# Side-chain replacements in a minibinder for a Coniochaeta ABM domain-containing protein

The target is an ABM domain-containing protein from Coniochaeta.

Target sequence: MAIVDLTAALTLNPGKLKRLLEEFDSISKFVKANEPGVLRYELHRGLPEKNGGADIVIIREIYASEDAQKAHLETPQCQAFIKAMEEEKLCSDVKVVFTATKADLGFASRL

Starting binder sequence: EVLREEGGVRVERTPGTGVYRLTYRLPRTGREVPMHFPVLATISVTVIDPEAGVRVVLRPEGDRLRVTVTYDDDRRRRTRTLEVPR

Predicted starting complex, target first:
């Protein structure tokens, strides 16, 4: 039962941030309430003025297992998020990077 | 459901949900590197596993999905392209 740790980078089409944030808010509330196998599910909005005008969203996801990630992808709520993203053309690019958690390097937060 | 298995690459789809699983078998060790991902109808998805040295580009093409896997094999950067049904 291996932890699945990934970072998704979404490049947004112009004018689509509000809709993406609304859809993410909806699915993240469902995940928090219903999926204890999802250990981290957070969004960071990139700053276009520091990123060459690119409107980027970073989503950090940690799952307790491969099965937990698969179950998340199979929920109607995740499917609805994907459907909205496609039909409303929210993104022009999606990149997913799988990483390993290195608990003995660095620290997560002082907050 | 196994959609295609060729050259150390196996692509599976869960019926009813559209969740795909790609398994890449590293040629030198035989270790399998699985990943789950959704498939988007119009947007390519790039999936990277730096530890395994694998990059996957999932490009939708109508009712087909083009899967391009780039990996290191014996100090060479190699690319394999498969097409599967969406």
């Amino acid at each position: 039962m291996a932890i699945v740790d990934l970072t998704a980078a979404l490049t947004l089409n112009p004018g689509k941030l509000k809709r993406l944030l609304e859809e993410f808010d909806s699915i993240s509330k469902f995940v928090k309430a219903n999926e204890p196998g999802v250990l981290r599910y957070e969004l960071h909005r990139g700053l276009p003025e520091k990123n060459g005008g690119a409107d980027i969203v970073i989503i950090r996801e940690i799952y307790a297992s491969e099965d937990a990630q698969k179950a998340h992808l199979e929920t109607p709520q995740c499917q609805a998020f994907i459907k909205a993203m496609e039909e409303e053309k929210l993104c022009s690019d999606v990149k997913v990077v799988f990483t390993a958690t290195k608990a003995d390097l660095g620290f997560a937060s002082r907050l | 459901e196994v959609l295609r298995e060729e050259g150390g690459v196996r692509v599976e789809r869960t019926p009813g949900t559209g969740v795909y699983r790609l398994t890449y078998r590293l040629p030198r060790t035989g270790r399998e590197v699985p990943m789950h991902f959704p498939v988007l109808a119009t947007i390519s998805v790039t999936v990277i596993d730096p530890e395994a040295g694998v990059r996957v580009v999932l490009r939708p093409e109508g009712d087909r999905l083009r899967v391009t896997v780039t990996y290191d094999d014996d100090r060479r950067r190699r690319t394999r392209t498969l097409e599967v049904p969406r």

All structures here are modeled, and the effects on binding are estimates that no experiment has tested.

## 1. Thr17→Asn and Thr46→Met

Each variant modifies the reference, meaning the best binder so far, initially the starting design. Binder loop residue Thr17 touches target Glu74 and makes a backbone hydrogen bond to Gln79. Thr46, in binder strand 5, pairs backbones with target Val94 and Val96.

The predicted effect of Thr17→Asn with Thr46→Met is about null, so the reference stays. Asn17 hydrogen-bonds to target Glu74 and Met46 reaches Lys95, but losses elsewhere, including binder His36's hydrogen bond to target Glu66, may offset these gains.

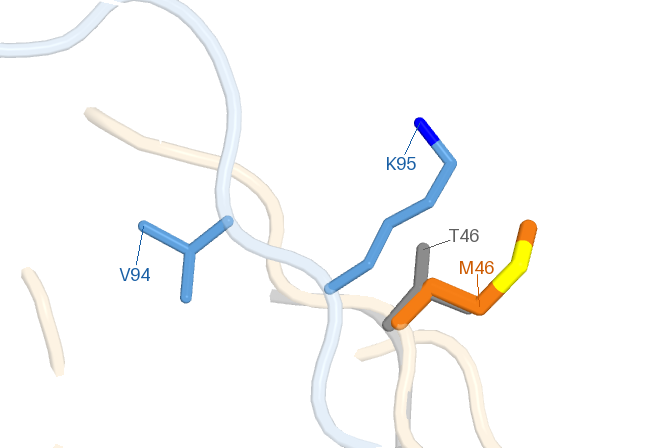
Thr46→Met beside target Val94 and Lys95, with the old side chain gray, the new one orange and target residues blue. Dashes in these pictures mark polar contacts in a single prediction; the description keeps to bonds found in a majority of the models.

## 2. Phe37→Ser

Phe37, in binder strand 4, only grazes target Leu73.

Phe37→Ser makes for a better predicted binder and enters the reference. Serine's contact is equally faint, but binder Thr14 gains a hydrogen bond to target Glu74. Removing the bulky ring may help indirectly, by letting the binder settle differently.

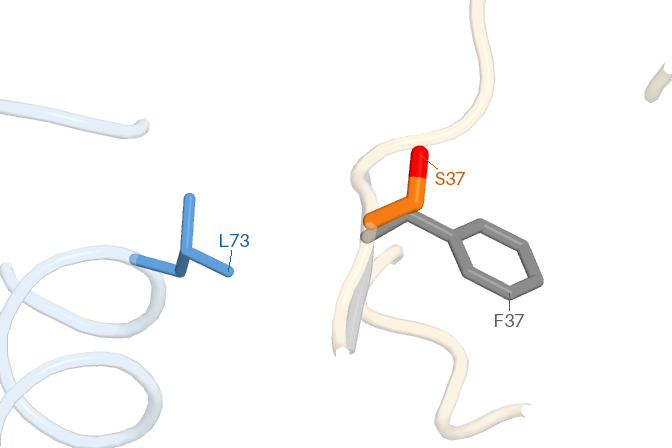
Phe37→Ser near target Leu73.

## 3. Val45→Leu and Thr46→Ser

In binder strand 5, Val45 rests against target Val94, while Thr46 pairs with Val94 and Val96 and now touches Lys95.

The modeled interaction loses strength against the reference, and both replacements are dropped. Leu45 still meets target Val94, but Ser46 keeps only the Val96 bond. Valine and threonine branch at the beta carbon, which favors strands, so replacing them may loosen the pairing.

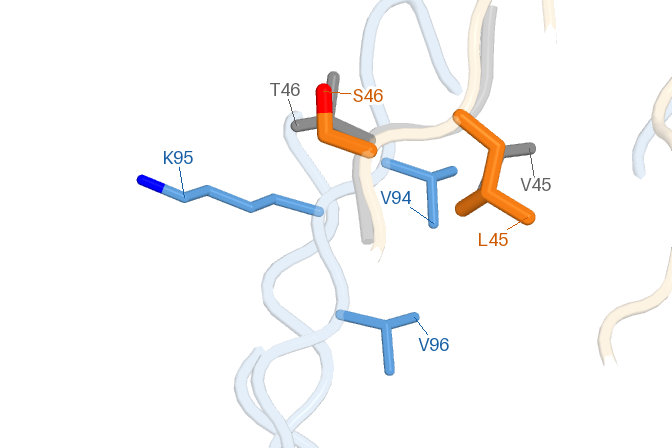
Val45→Leu and Thr46→Ser with target Val94, Lys95 and Val96.

## 4. Glu51→Asp

Binder loop residue Glu51 brushes target Ala100.

Think of Glu51→Asp as a predicted downgrade, which is not kept. Aspartate retains the charge but has no lasting target contact. Its shorter reach may matter, though so faint a contact explains little.

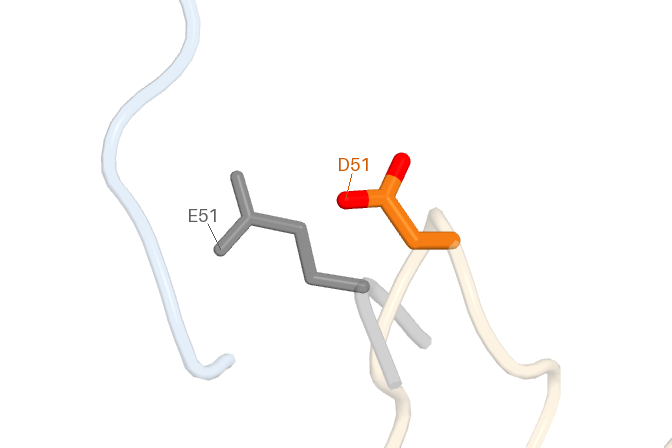
Glu51→Asp, with the old binder laid onto the new pose and no target residue close enough to draw.

## 5. Val45→Leu

Binder Val45, against target Val94, is now replaced alone.

The computed effect is unfavorable, and valine stays. Leucine keeps the contact, so the cause may be a poorer fit for a larger side chain. This replacement could account for at least part of variant 3's decline.

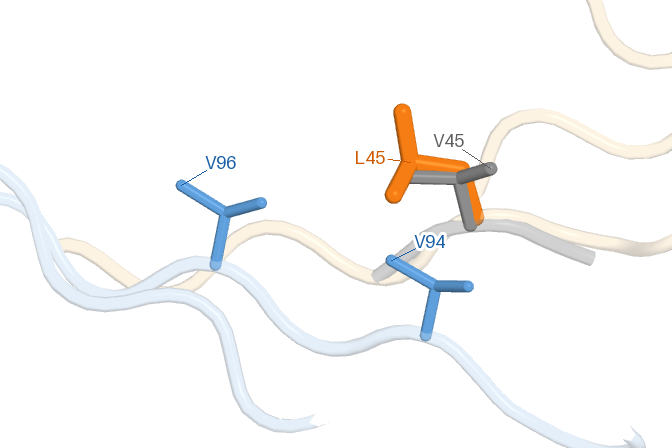
Val45→Leu beside target Val94 and Val96.

## 6. Pro34→Glu and Asp49→Glu

Pro34, in binder strand 4, lies against target Glu66. Asp49, in strand 5, skims target Phe98.

Together the replacements make for a worse predicted binder and are discarded. Glu49 remains marginal, while Glu34 puts negative charge beside target Glu66, which loses its salt bridge to binder Arg21. Repulsion is plausible, although neither replacement is isolated.

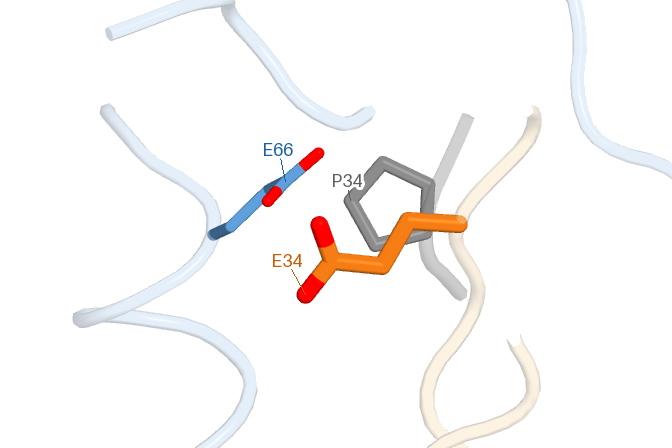
Pro34→Glu next to target Glu66.

## 7. His36→Arg

His36, in binder strand 4, hydrogen-bonds to target Glu66, touches Lys70 and makes a backbone hydrogen bond to Gln69.

The modeled interaction gains strength, and Arg36 joins the reference. Arginine keeps the Gln69 and Lys70 contacts, forms a salt bridge with target Glu66 and reaches Leu73. Its charged tip and long aliphatic stem likely suit this partly acidic, partly hydrophobic helical surface.

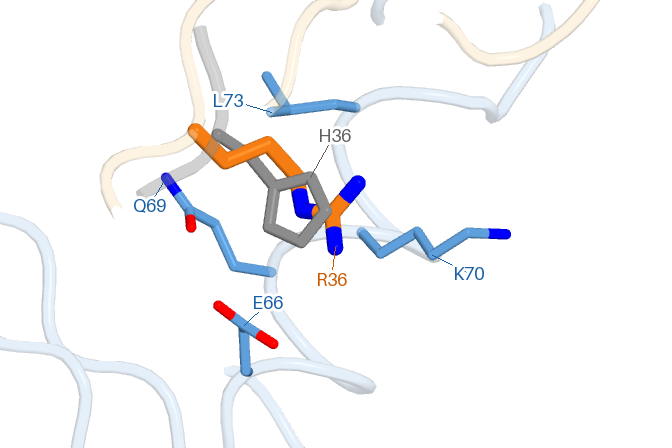
His36→Arg among target Glu66, Gln69, Lys70 and Leu73.

## 8. Gly18→Ala and Pro50→Val

Both positions lie in binder loops. Gly18 grazes target Gln79, and Pro50 rests against target Val97.

Think of this pair as a predicted upgrade, with both carried forward. Ala18 remains peripheral, while Val50 touches target Thr99 and pairs backbones with Phe98. Unlike proline, valine has a backbone NH to donate, which may extend the strand pairing, though Ala18 could also contribute.

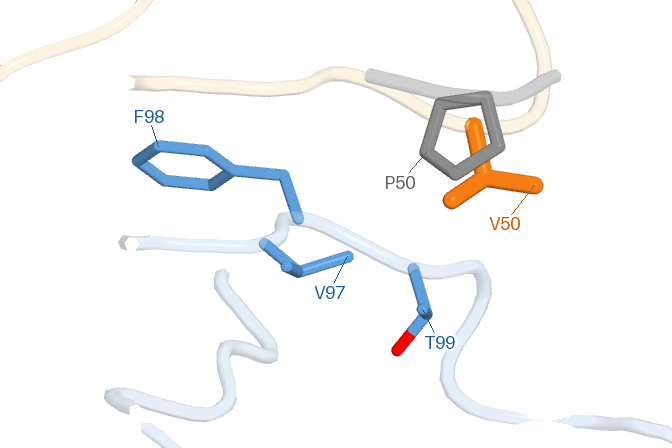
Pro50→Val alongside target Val97, Phe98 and Thr99.

## 9. Val19→Phe and Leu26→Met

In binder strand 3, Val19 contacts target Leu73, while Leu26 has no persistent target partner.

The predicted effect is strongly unfavorable, and neither is kept. No reliable bound arrangement emerges, so contacts cannot explain the result. Phe19 might crowd the target helix, or Met26 might disturb the binder's fold.

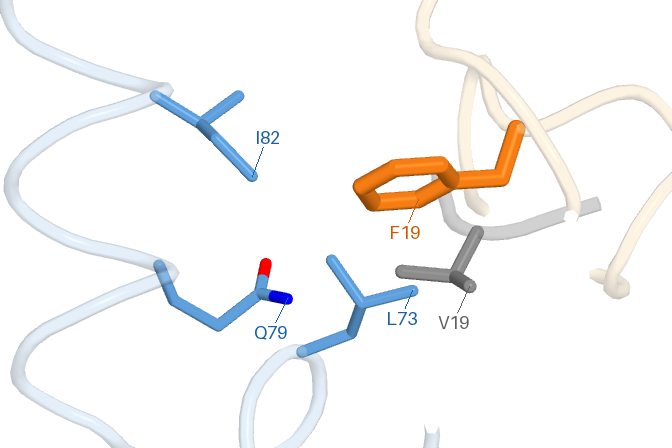
Val19→Phe near target Leu73, Gln79 and Ile82.

## 10. Arg36→Lys and Ile48→Val

Binder Arg36 bridges to target Glu66 and contacts Gln69, Lys70 and Leu73. Ile48, in binder strand 5, touches target Lys95 and Val97 and pairs with Val96 and Phe98.

These replacements make for a much worse predicted binder, so the reference stands. The binder's placement becomes uncertain. Both changes look conservative, but shortening side chains on both the helix and strand contacts may cost too much.

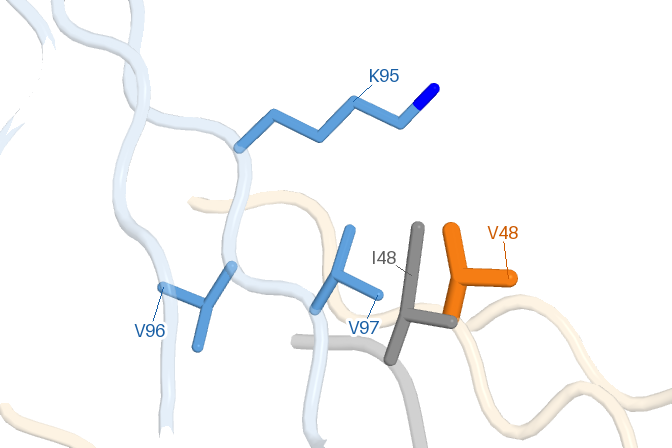
Ile48→Val with target Lys95, Val96 and Val97.

## 11. Arg36→Tyr and Val45→Ile

Binder Arg36 holds its salt bridge with target Glu66, and binder Val45 meets target Val94.

The modeled interaction weakens, and both are rejected. Tyr36 lies against target Glu66, Lys70 and Leu73 but lacks the salt bridge and the Gln69 bond. Ile45 still meets Val94. Lost charge pairing may be responsible, as may extra bulk at position 45.

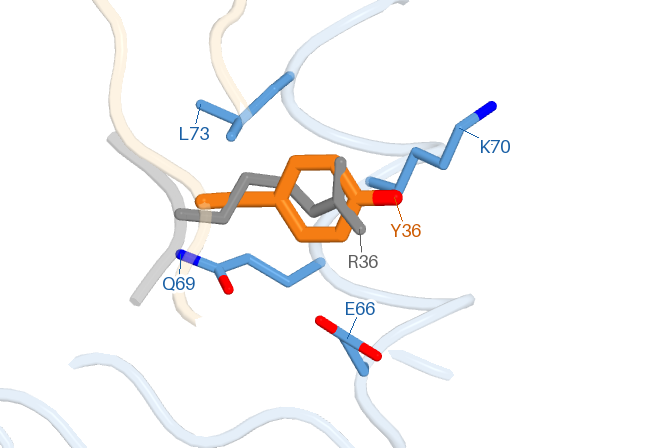
Arg36→Tyr among target Glu66, Gln69, Lys70 and Leu73.

## 12. Thr14→Asp and Arg21→Val

Binder loop residue Thr14 hydrogen-bonds to target Glu74. Arg21, in binder strand 3, forms a salt bridge with target Glu66.

Think of this pair as a large predicted downgrade, left behind. Asp14 merely skims target Lys70, and Val21 has no stable target contact. Neither side chain can ordinarily donate a hydrogen bond to glutamate, which probably explains the lost links.

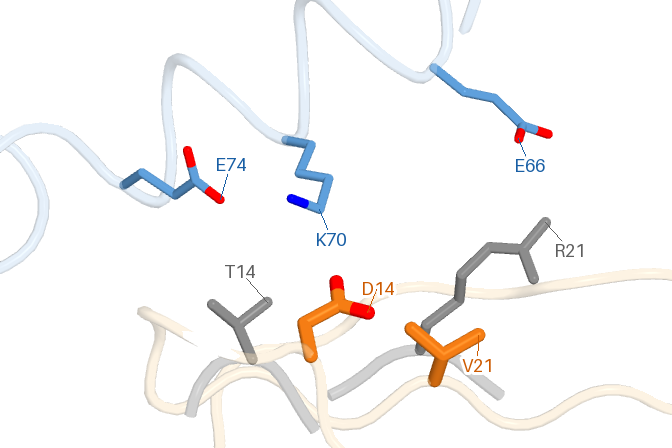
Thr14→Asp and Arg21→Val with target Glu66, Lys70 and Glu74.

## 13. Pro38→Met and Thr46→Met

Pro38, in binder strand 4, sits against target Ile82. Binder Thr46 pairs with target Val94 and Val96 and touches Lys95.

The computed effect is strongly unfavorable, and the reference stays. Both methionines keep these contacts, although binder Val50 loses target Thr99. Since Met46 appeared in the neutral variant 1, suspicion falls on losing proline's rigidity, but the backgrounds differ.

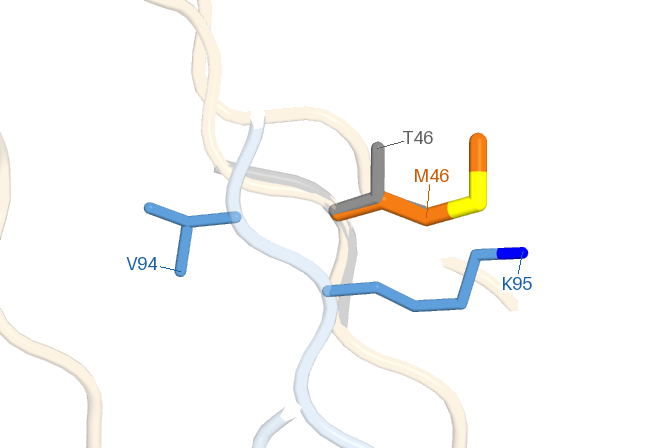
Thr46→Met beside target Val94 and Lys95.

## 14. Arg36→Asp and Leu40→Glu

Binder Arg36 pairs with target Glu66, while binder loop residue Leu40 lightly brushes target Ile82, Met85, Glu86 and Val94.

The pair makes for a far worse predicted binder and is dropped. The complex cannot be modeled with confidence. Repulsion is a reasonable guess, since the new acids would lie near target Glu66 and Glu86.

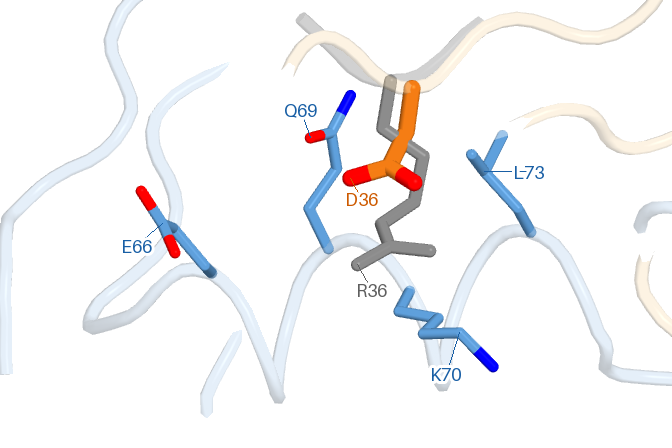
Arg36→Asp near target Glu66, Gln69, Lys70 and Leu73.

## 15. Ala41→Phe

Binder loop residue Ala41 touches target Glu86 and hydrogen-bonds to it through the backbone.

The modeled interaction loses much of its strength, so alanine stays. Phe41 keeps both contacts, but binder Met35 loses target Phe98. The ring may shift the binder, though the contacts hardly explain so large a decline.

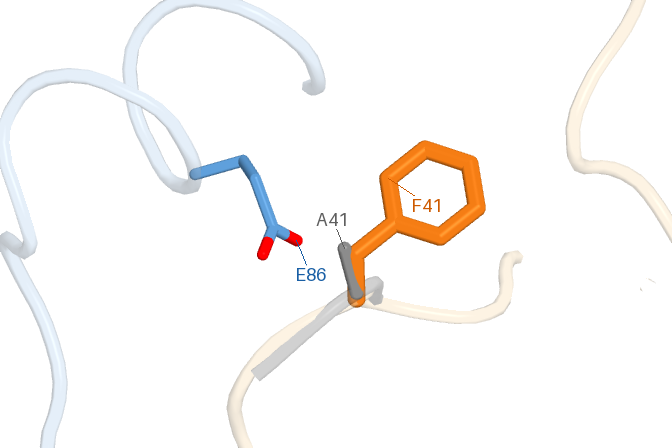
Ala41→Phe beside target Glu86.

## 16. Val19→Ile and Tyr24→Leu

In binder strand 3, Val19 touches target Leu73, while Tyr24 makes no sustained target contact.

Think of this pair as a predicted upgrade, which becomes the reference. Ile19 reaches target Glu74 as well as Leu73, perhaps filling space that suits modest growth better than a ring. Leu24 stays off the interface but could contribute through the fold.

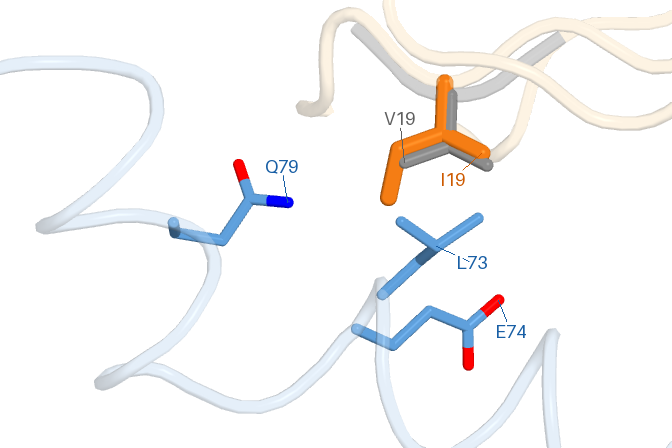
Val19→Ile with target Leu73, Glu74 and Gln79.

## 17. Asp49→Gln and Glu51→Gln

Binder Asp49 now rests against target Phe98, and binder Glu51 against target Ala100.

The predicted effect is strongly unfavorable, and both acids stay. No dependable docking emerges. Removing negative charge near target Lys102 might matter, but neither acid shows a salt bridge, so this remains speculation.

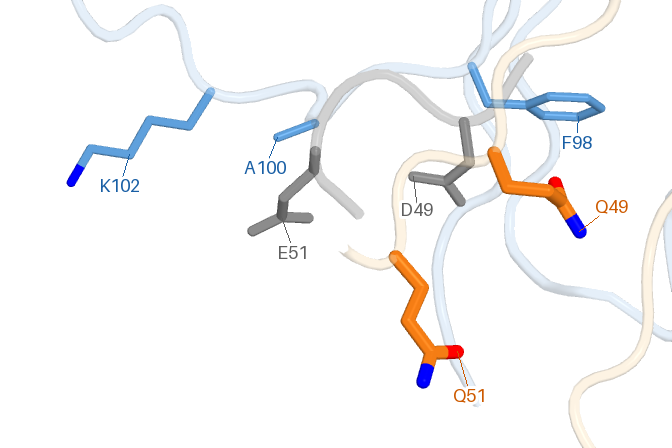
Asp49→Gln and Glu51→Gln near target Phe98, Ala100 and Lys102.

## 18. Ile43→Phe

Binder loop residue Ile43 contacts target Cys91 and Asp93.

Ile43→Phe makes for a much worse predicted binder and is not kept. The ring additionally reaches target Ser92 and Val94, yet binder Val50 loses target Thr99. Bulk at one end of the paired strands may displace the other.

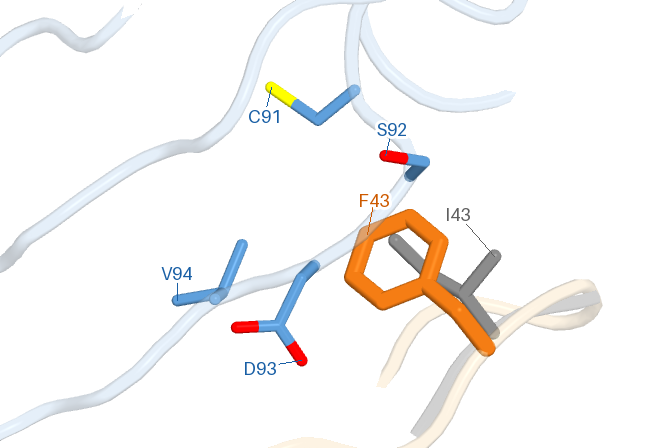
Ile43→Phe against target Cys91, Ser92, Asp93 and Val94.

## What this target wants from a binder

The best design is variant 16, which carries Gly18→Ala, Val19→Ile, Tyr24→Leu, His36→Arg, Phe37→Ser and Pro50→Val. It is predicted to bind far better than the start, with a confidently modeled interface.

Final binder sequence: EVLREEGGVRVERTPGTAIYRLTLRLPRTGREVPMRSPVLATISVTVIDVEAGVRVVLRPEGDRLRVTVTYDDDRRRRTRTLEVPR

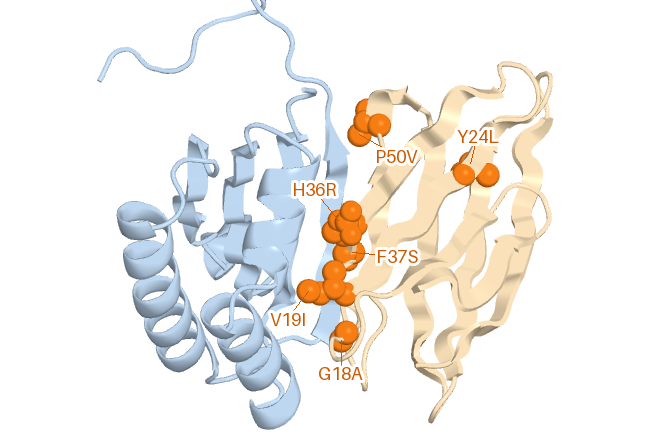
The final complex, with the target pale blue, the binder pale orange and side chains that differ from the start as orange spheres.

Along the target's helices, the predictions favor binder Arg21 and Arg36 against Glu66, and a hydrogen-bond donor such as Thr14 against Glu74. Moderately sized nonpolar residues cover the rest: binder Ile19, Pro38, Leu40 and Ala41 meet target Leu73, Ile82, Met85 and Glu86, respectively. Small serine is preferred to phenylalanine at binder position 37.

Along the target's strand, they favor backbone pairing from binder Thr46, Ile48 and Val50 to target Val94, Val96 and Phe98. Binder Ile43, Val45, Val47 and Met35 add hydrophobic contacts, and Asp49 and Glu51 are best retained.

The predictions disfavor phenylalanine at binder positions 41 and 43, and leucine at 45. With less certainty, because the replacements came in pairs, they also argue against a ring at 19, losing either arginine or Pro38, and placing acids near the target's glutamates.